An aspartate sits on a target loop between two helices, ringed by a serine, a tyrosine and an arginine from the starting antibody Fv. The target is a zinc ribbon domain-containing protein from Raoultibacter timonensis, possibly just one domain of it.

Target sequence: MTDLIMCQSCGMPLTDESRGTEADGSPSADYCSFCYQNGSFTQDLTMHEMLEINLQYIDQWNESIDTPMTVDEARAMLETVMPTWKRWQS

Starting design: VH: DVQLVESGGGLVQPGGSRKLSCSASGFPVSKAQMHWVRQAPEKGLEWVAYIAFGSSRTYYADTVKGRFTISRDDPKNTLFLQMTSLRSEDTAMYYCVRVLYISFFITDAFWGQGTTLTVSS VL: DIVMTQATSSVPVTPGESVSISCRSSKSLLNSFGLNSLYWFLQRPGQSPQLLIYRASNRASGVPDRFSGSGSGTAFTLTISRLEAEDVGVYYCMQAKNGPFTFGAGTKLELK

Predicted starting complex, target first:
Amino acid sequence: MTDLIMCQSCGMPLTDESRGTEADGSPSADYCSFCYQNGSFTQDLTMHEMLEINLQYIDQWNESIDTPMTVDEARAMLETVMPTWKRWQS
Amino acid sequence: DVQLVESGGGLVQPGGSRKLSCSASGFPVSKAQMHWVRQAPEKGLEWVAYIAFGSSRTYYADTVKGRFTISRDDPKNTLFLQMTSLRSEDTAMYYCVRVLYISFFITDAFWGQGTTLTVSS
Amino acid sequence: DIVMTQATSSVPVTPGESVSISCRSSKSLLNSFGLNSLYWFLQRPGQSPQLLIYRASNRASGVPDRFSGSGSGTAFTLTISRLEAEDVGVYYCMQAKNGPFTFGAGTKLELK
Repeated sequence: MTDLIMCQSCGMPLTDESRGTEADGSPSADYCSFCYQNGSFTQDLTMHEMLEINLQYIDQWNESIDTPMTVDEARAMLETVMPTWKRWQS
Repeated sequence: DVQLVESGGGLVQPGGSRKLSCSASGFPVSKAQMHWVRQAPEKGLEWVAYIAFGSSRTYYADTVKGRFTISRDDPKNTLFLQMTSLRSEDTAMYYCVRVLYISFFITDAFWGQGTTLTVSS
Repeated sequence: DIVMTQATSSVPVTPGESVSISCRSSKSLLNSFGLNSLYWFLQRPGQSPQLLIYRASNRASGVPDRFSGSGSGTAFTLTISRLEAEDVGVYYCMQAKNGPFTFGAGTKLELK
């Protein structure tokens, strides 16, 4: 009954173990620990740079996703969905 | 609003050919992963094919491989299923389906109304 | 191919009751993120299928909270609490872990 929630920076699923932290140490509602710690992003990236990081990990993603994707397919999908994630909205 | 309208079904003789169409509105088919799913009369659902997100790469169920071709016309916002060497087992309602992602994961699916193909003498 | 089994083909139901529908897969659908590639669809009489549950336990947009999914690995359950007359139809489970994607044979809910 829990909605699936994704990191609004990199798209990884948010679980109790994967959540980042706010400045007061509380769990982040929006971001994973890879992307966000102590109230700030761990890396100063553009959306395109984060997209390329996701593509570097395509093999790991493909072990876990419904429809394994080539790099080109994943790029096209991420170009469509990433602009809707909170970090990348201007 | 998302709408998917299938057409092009009807009666075809065994060994014949038919091209199904799926007219889409509310989203660009060029930026979606699109599927065909069929349902034989009084039977369950069978996945047929999909065209990958953002590319021309296509995937088919073994039962249709070599006989069916999924494609799209981006200017017309239309998905197609070209069928050849039709068999009586291909008789079914054919549905066009758009899947929705929020990351690498499918979280929703939108189905058309279906178009019926009947393969019979 | 991953075989999806819905052992019960038909279940007579009464509005207001809770109903559970079972689905099993021939291989584990669990991934390293702890997510299962298992989906539930409802096909009401004369209608196209509608997605109810994605990833075993998550409700699709607009799906009432009386629908819930549970289970992991190879065994899954769809539960309908406080069943309404409009919930009759055929329920299908589907796996999308490996192509070709495969559906269970369906479980029909019918009013008694």

All structures and outcomes here come from computation, and no affinity has been measured. HC and LC mark the antibody's heavy and light chains, each numbered sequentially, and residues without either label belong to the target. Each variant is made from, and compared with, the best design so far.

## HC Y50Q

HC Y50, in CDR-H2, rests against T67. What happens when glutamine replaces it?

The modelled interface improves, and the mutation is kept. HC Q50 only grazes T67, so no added contact explains the gain. A slimmer polar side chain may simply fit better beside this loop.

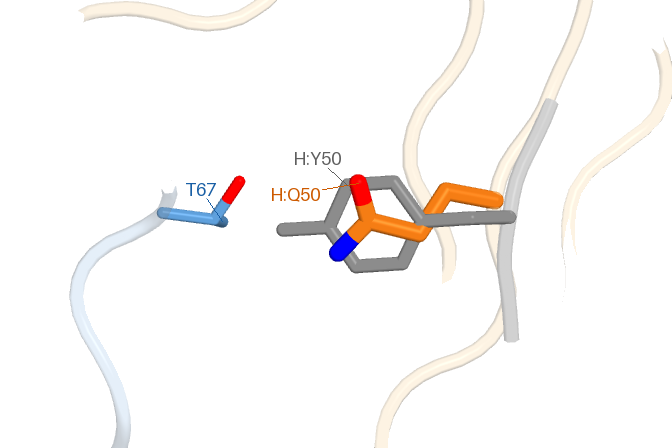
HC Y50Q near T67, with the old side chain gray, the new one orange and the target blue. Only one of the repeated predictions is pictured each time, with dashes for its possible hydrogen bonds; the text goes by what most predictions agree on, which may be fewer bonds.

## LC S37Y

LC S37, in CDR-L1, hydrogen-bonds to the loop aspartate, D66. Can tyrosine supply the hydroxyl instead?

Computed binding goes down sharply, and the complex cannot be modelled with confidence. Tyrosine carries its hydroxyl much farther out, on a ring that probably has no room here.

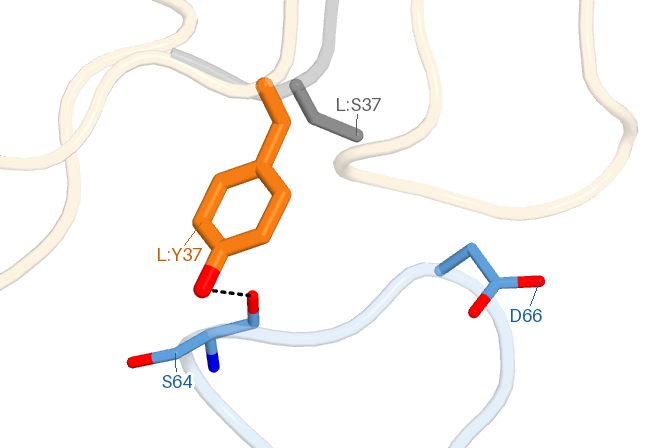
LC S37Y with target residues S64 and D66.

## HC S103L and LC N98S

HC S103, in CDR-H3, touches M6, G11 and W85 and hydrogen-bonds to the G11 backbone. LC N98, in CDR-L3, brushes D66. How do leucine and serine, respectively, fare?

The pair is predicted to be strongly deleterious, leaving no reliable pose. Leucine adds bulk and lacks a hydroxyl, which could upset the fit against G11, but the two effects cannot be separated.

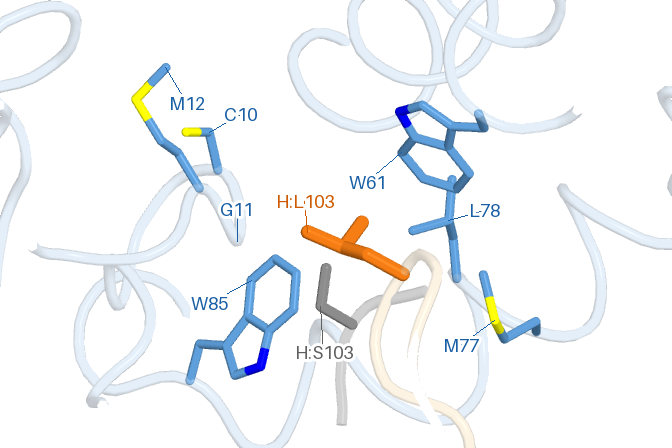
HC S103L with surrounding target residues, including G11, M12 and W85.

## HC Y59F and LC F101L

HC Y59, in CDR-H2, lightly touches T67, P68 and E73, while LC F101, in CDR-L3, grazes T67. What if the first loses its hydroxyl and the second its ring?

Computed binding goes down. Neither new residue holds a steady target contact, and HC I106 leaves D66. Either mutation could have loosened the fit around this loop.

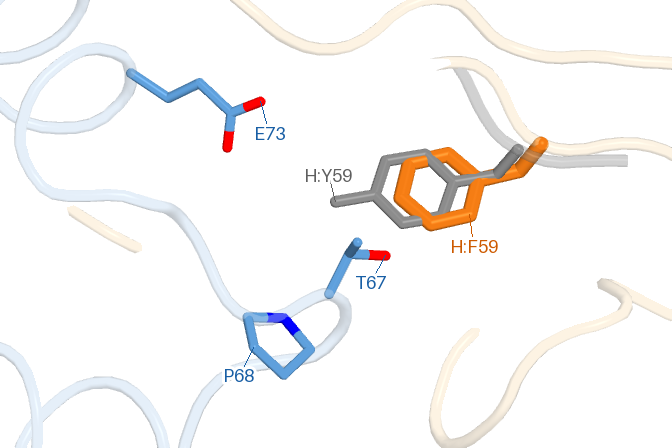
HC Y59F with target residues T67, P68 and E73.

## HC I102D

HC I102, in CDR-H3, lies against M6. What does a charged aspartate do in its place?

The mutation is predicted to be neutral and is not kept. HC D102 hydrogen-bonds to W85, but packing is lost between HC S103 and M6, HC I106 and D66, and LC Y54 and L4. The gain and losses may cancel.

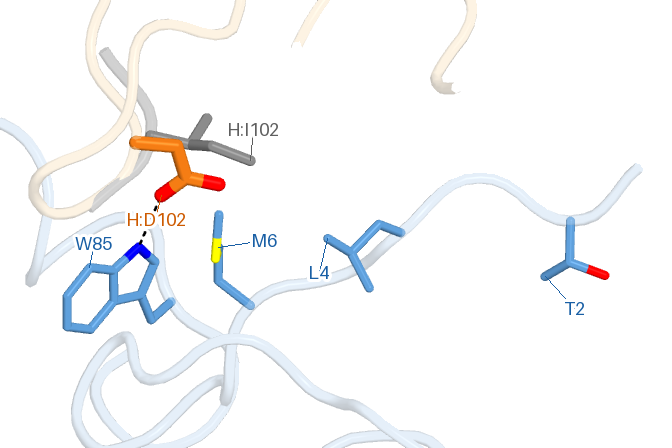
HC I102D with target residues T2, L4, M6 and W85.

## LC S37N

Can asparagine, also a hydrogen-bond donor, take over the bond from LC S37 to D66?

The modelled interface deteriorates severely, with no trustworthy placement of the antibody. As with tyrosine, polarity is not enough, suggesting that serine's short reach matters.

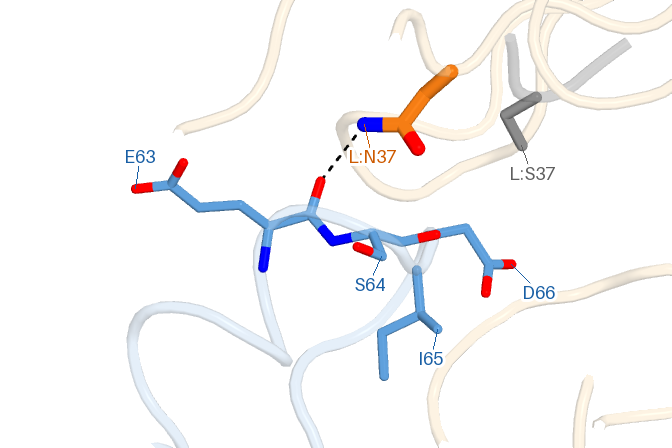
LC S37N beside target residues E63 to D66.

## LC N98G

LC N98 has only a glancing contact with D66. What follows if glycine removes its side chain?

Computed binding goes down. LC G98 still brushes D66, so the contacts do not explain the drop. Glycine may leave CDR-L3 too flexible.

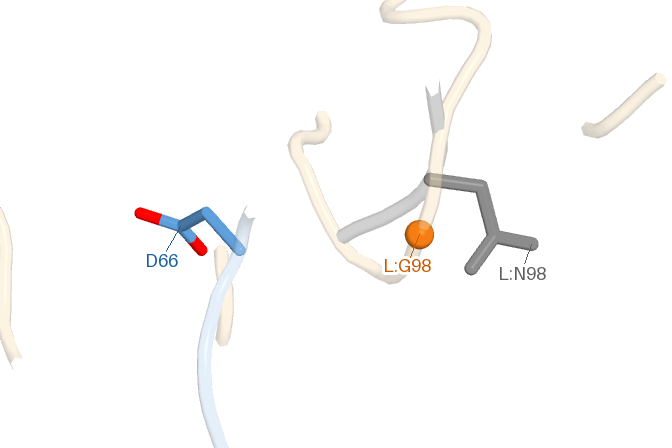
LC N98G with target residue D66.

## HC R57K and LC N31Y

HC R57, in CDR-H2, lies against T70 and E73 and forms a salt bridge with E73. LC N31, in CDR-L1, touches S64 and hydrogen-bonds to its backbone. What do lysine and tyrosine, respectively, bring?

Together they are predicted to be highly deleterious, and the pose becomes uncertain. Lysine keeps the charge but offers fewer hydrogen bonds, while tyrosine may crowd S64. Either could be responsible.

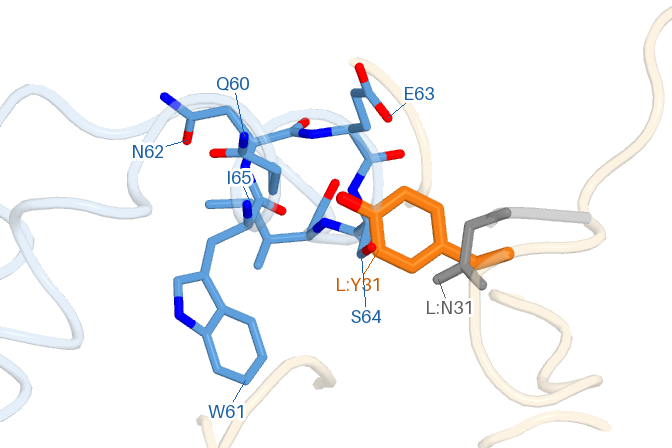
LC N31Y, laid onto the earlier design's pose, beside target residues Q60 to I65.

## HC R57W

How does tryptophan compare with HC R57, which touches T70 and pairs with E73?

Computed binding falls steeply, and no dependable pose emerges. A rigid, neutral ring cannot form the salt bridge. The earlier lysine variant also fares poorly, but its second mutation leaves open whether charge alone would suffice.

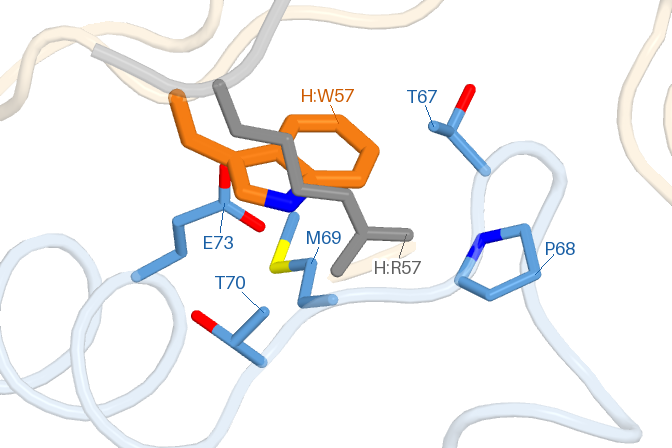
HC R57W with target residues T67 to T70 and E73.

## HC F105L and LC S37L

HC F105, in CDR-H3, covers M6, P13 and W61, and LC S37 bonds to D66. What happens with leucine at both positions?

The modelled interface deteriorates greatly and loses any well-defined pose. Every replacement tried for LC S37 is larger and comes with this result, so that mutation might be enough. The cost of HC F105L alone is unknown.

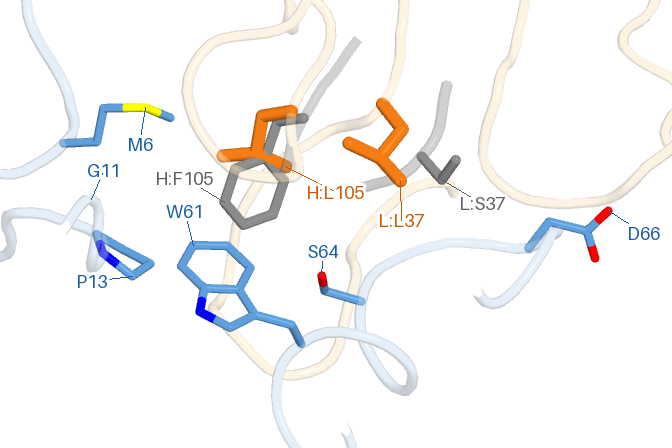
HC F105L and LC S37L with target residues including P13, W61 and D66.

## LC S57L and LC P100Q

Neither LC S57, in CDR-L2, nor LC P100, in CDR-L3, steadily touches the target. Do leucine and glutamine, respectively, make a difference?

Computed binding goes up, and both are carried forward. LC L57 grazes M1 and T2, while LC Q100 makes no lasting contact. HC I106 leaves D66, but LC N98 and LC G99 gain backbone-to-backbone hydrogen bonds with it. Removing proline may let CDR-L3 settle against the target, though neither mutation is tested alone.

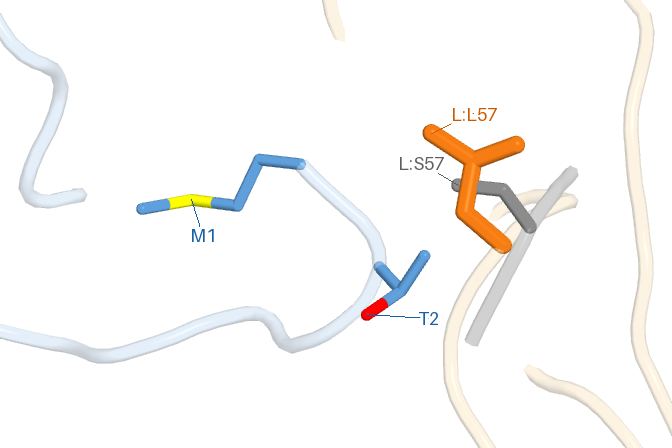
LC S57L with target residues M1 and T2.

## HC F104K and LC N31D

HC F104, in CDR-H3, nestles among I58, W61, I65, M69, A74, M77 and L78, while LC N31 bonds to the S64 backbone. What if they become lysine and aspartate, respectively?

The combination is predicted to be severely deleterious. HC K104 keeps only W61 and I65, and LC D31 touches S64 without the bond. HC Y101 gains I65, but HC F105 loses W61 and I65, and LC S32 loses its bond to S64. Both mutations are suspect: a charge suits a hydrophobic pocket poorly, and aspartate lacks asparagine's donor group.

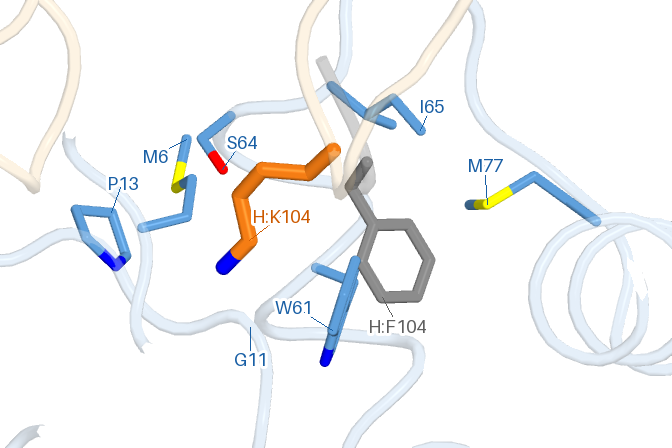
HC F104K with target residues including W61, I65 and M77.

## HC F104I

HC F104 sits in the hydrophobic pocket lined by W61, M77 and their neighbours. Can isoleucine fill it?

Computed binding goes down drastically, with no credible pose. Hydrophobicity alone seems insufficient, probably because a short, branched side chain lacks the ring's reach and flat surface.

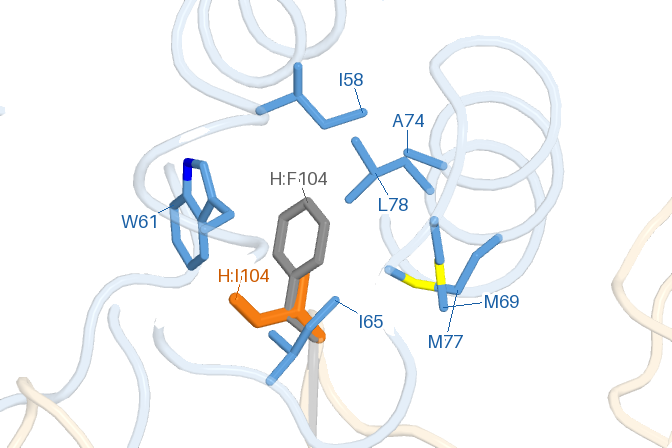
HC F104I with target residues I58, W61, I65, M69, A74, M77 and L78.

## LC Y39H

LC Y39, in CDR-L1, hydrogen-bonds to D66. Can histidine, another polar ring, do the same job?

The modelled interface deteriorates sharply, and the antibody's position is left in doubt. Histidine is shorter and may not reach the carboxylate.

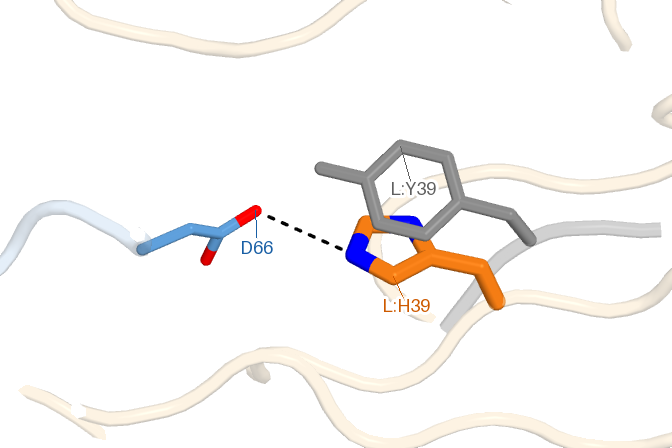
LC Y39H with target residue D66.

## HC Q33E

HC Q33, in CDR-H1, hydrogen-bonds to T67 in the starting design but now only brushes it. What does glutamate change?

The mutation is predicted to be beneficial and joins the best design so far. HC E33 hydrogen-bonds to T67, and HC F53 regains contact with T80. With nearly the same shape as glutamine, glutamate likely offers the threonine a stronger acceptor.

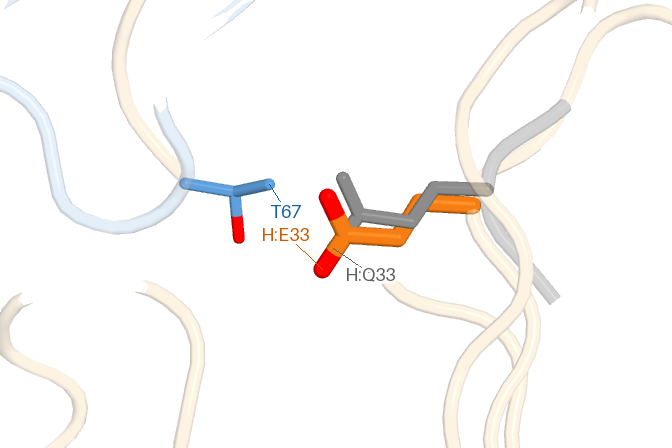
HC Q33E with target residue T67.

## LC F101W

LC F101 no longer has a steady target contact. What comes of enlarging it to tryptophan?

Computed binding goes up, and the mutation stays. LC W101 also stands clear of the target, so contacts offer no explanation. A larger ring may support the antibody's own loops, which would fit the decline of the earlier paired variant carrying leucine here.

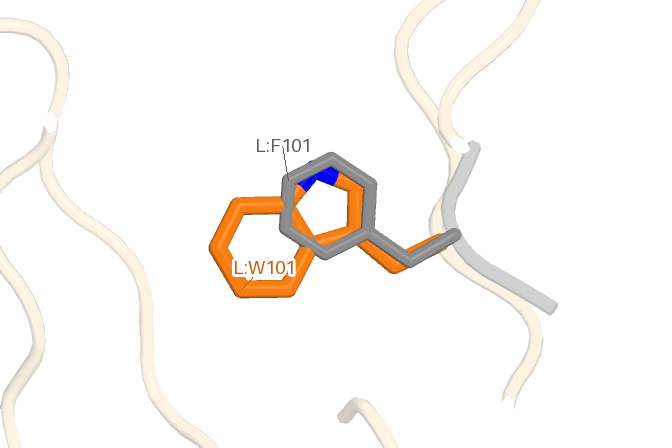
LC F101W, with no target residue close enough to be drawn.

## What the target wants

The best design overall carries HC Q33E, HC Y50Q, LC S57L, LC P100Q and LC F101W. Its interface is confidently modelled, and its predicted binding is far better than the starting design's.

Final design: VH: DVQLVESGGGLVQPGGSRKLSCSASGFPVSKAEMHWVRQAPEKGLEWVAQIAFGSSRTYYADTVKGRFTISRDDPKNTLFLQMTSLRSEDTAMYYCVRVLYISFFITDAFWGQGTTLTVSS VL: DIVMTQATSSVPVTPGESVSISCRSSKSLLNSFGLNSLYWFLQRPGQSPQLLIYRALNRASGVPDRFSGSGSGTAFTLTISRLEAEDVGVYYCMQAKNGQWTFGAGTKLELK

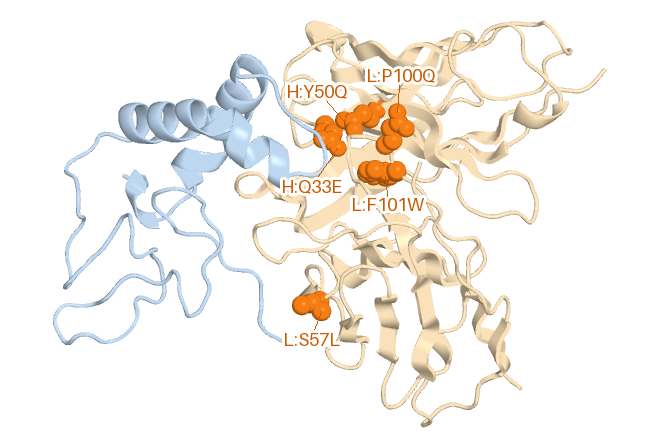
The final complex, with the target pale blue, the binder pale orange and side chains that differ from the start as orange spheres.

The predictions favor phenylalanine at HC 104, filling the pocket between W61 and M77, with HC F105, HC Y101, HC F53 and LC F33 covering nearby hydrophobic surface. Around D66, they favor a small serine at LC 37 and a long tyrosine at LC 39, joined by the LC R55 salt bridge and backbone bonds from CDR-L3. T67 suits polar partners, with both HC E33 and HC Q50 bonding to it in the final model, and E73 pairs with HC R57. HC S103 and LC N31 supply bonds to the target's backbone, though they are changed only in paired variants.

The models argue against enlarging LC S37, shortening LC Y39, or removing the ring of HC F104, the charge of HC R57 or the side chain of LC N98. They favor keeping these residues and seeking gains at lightly touching or supporting positions.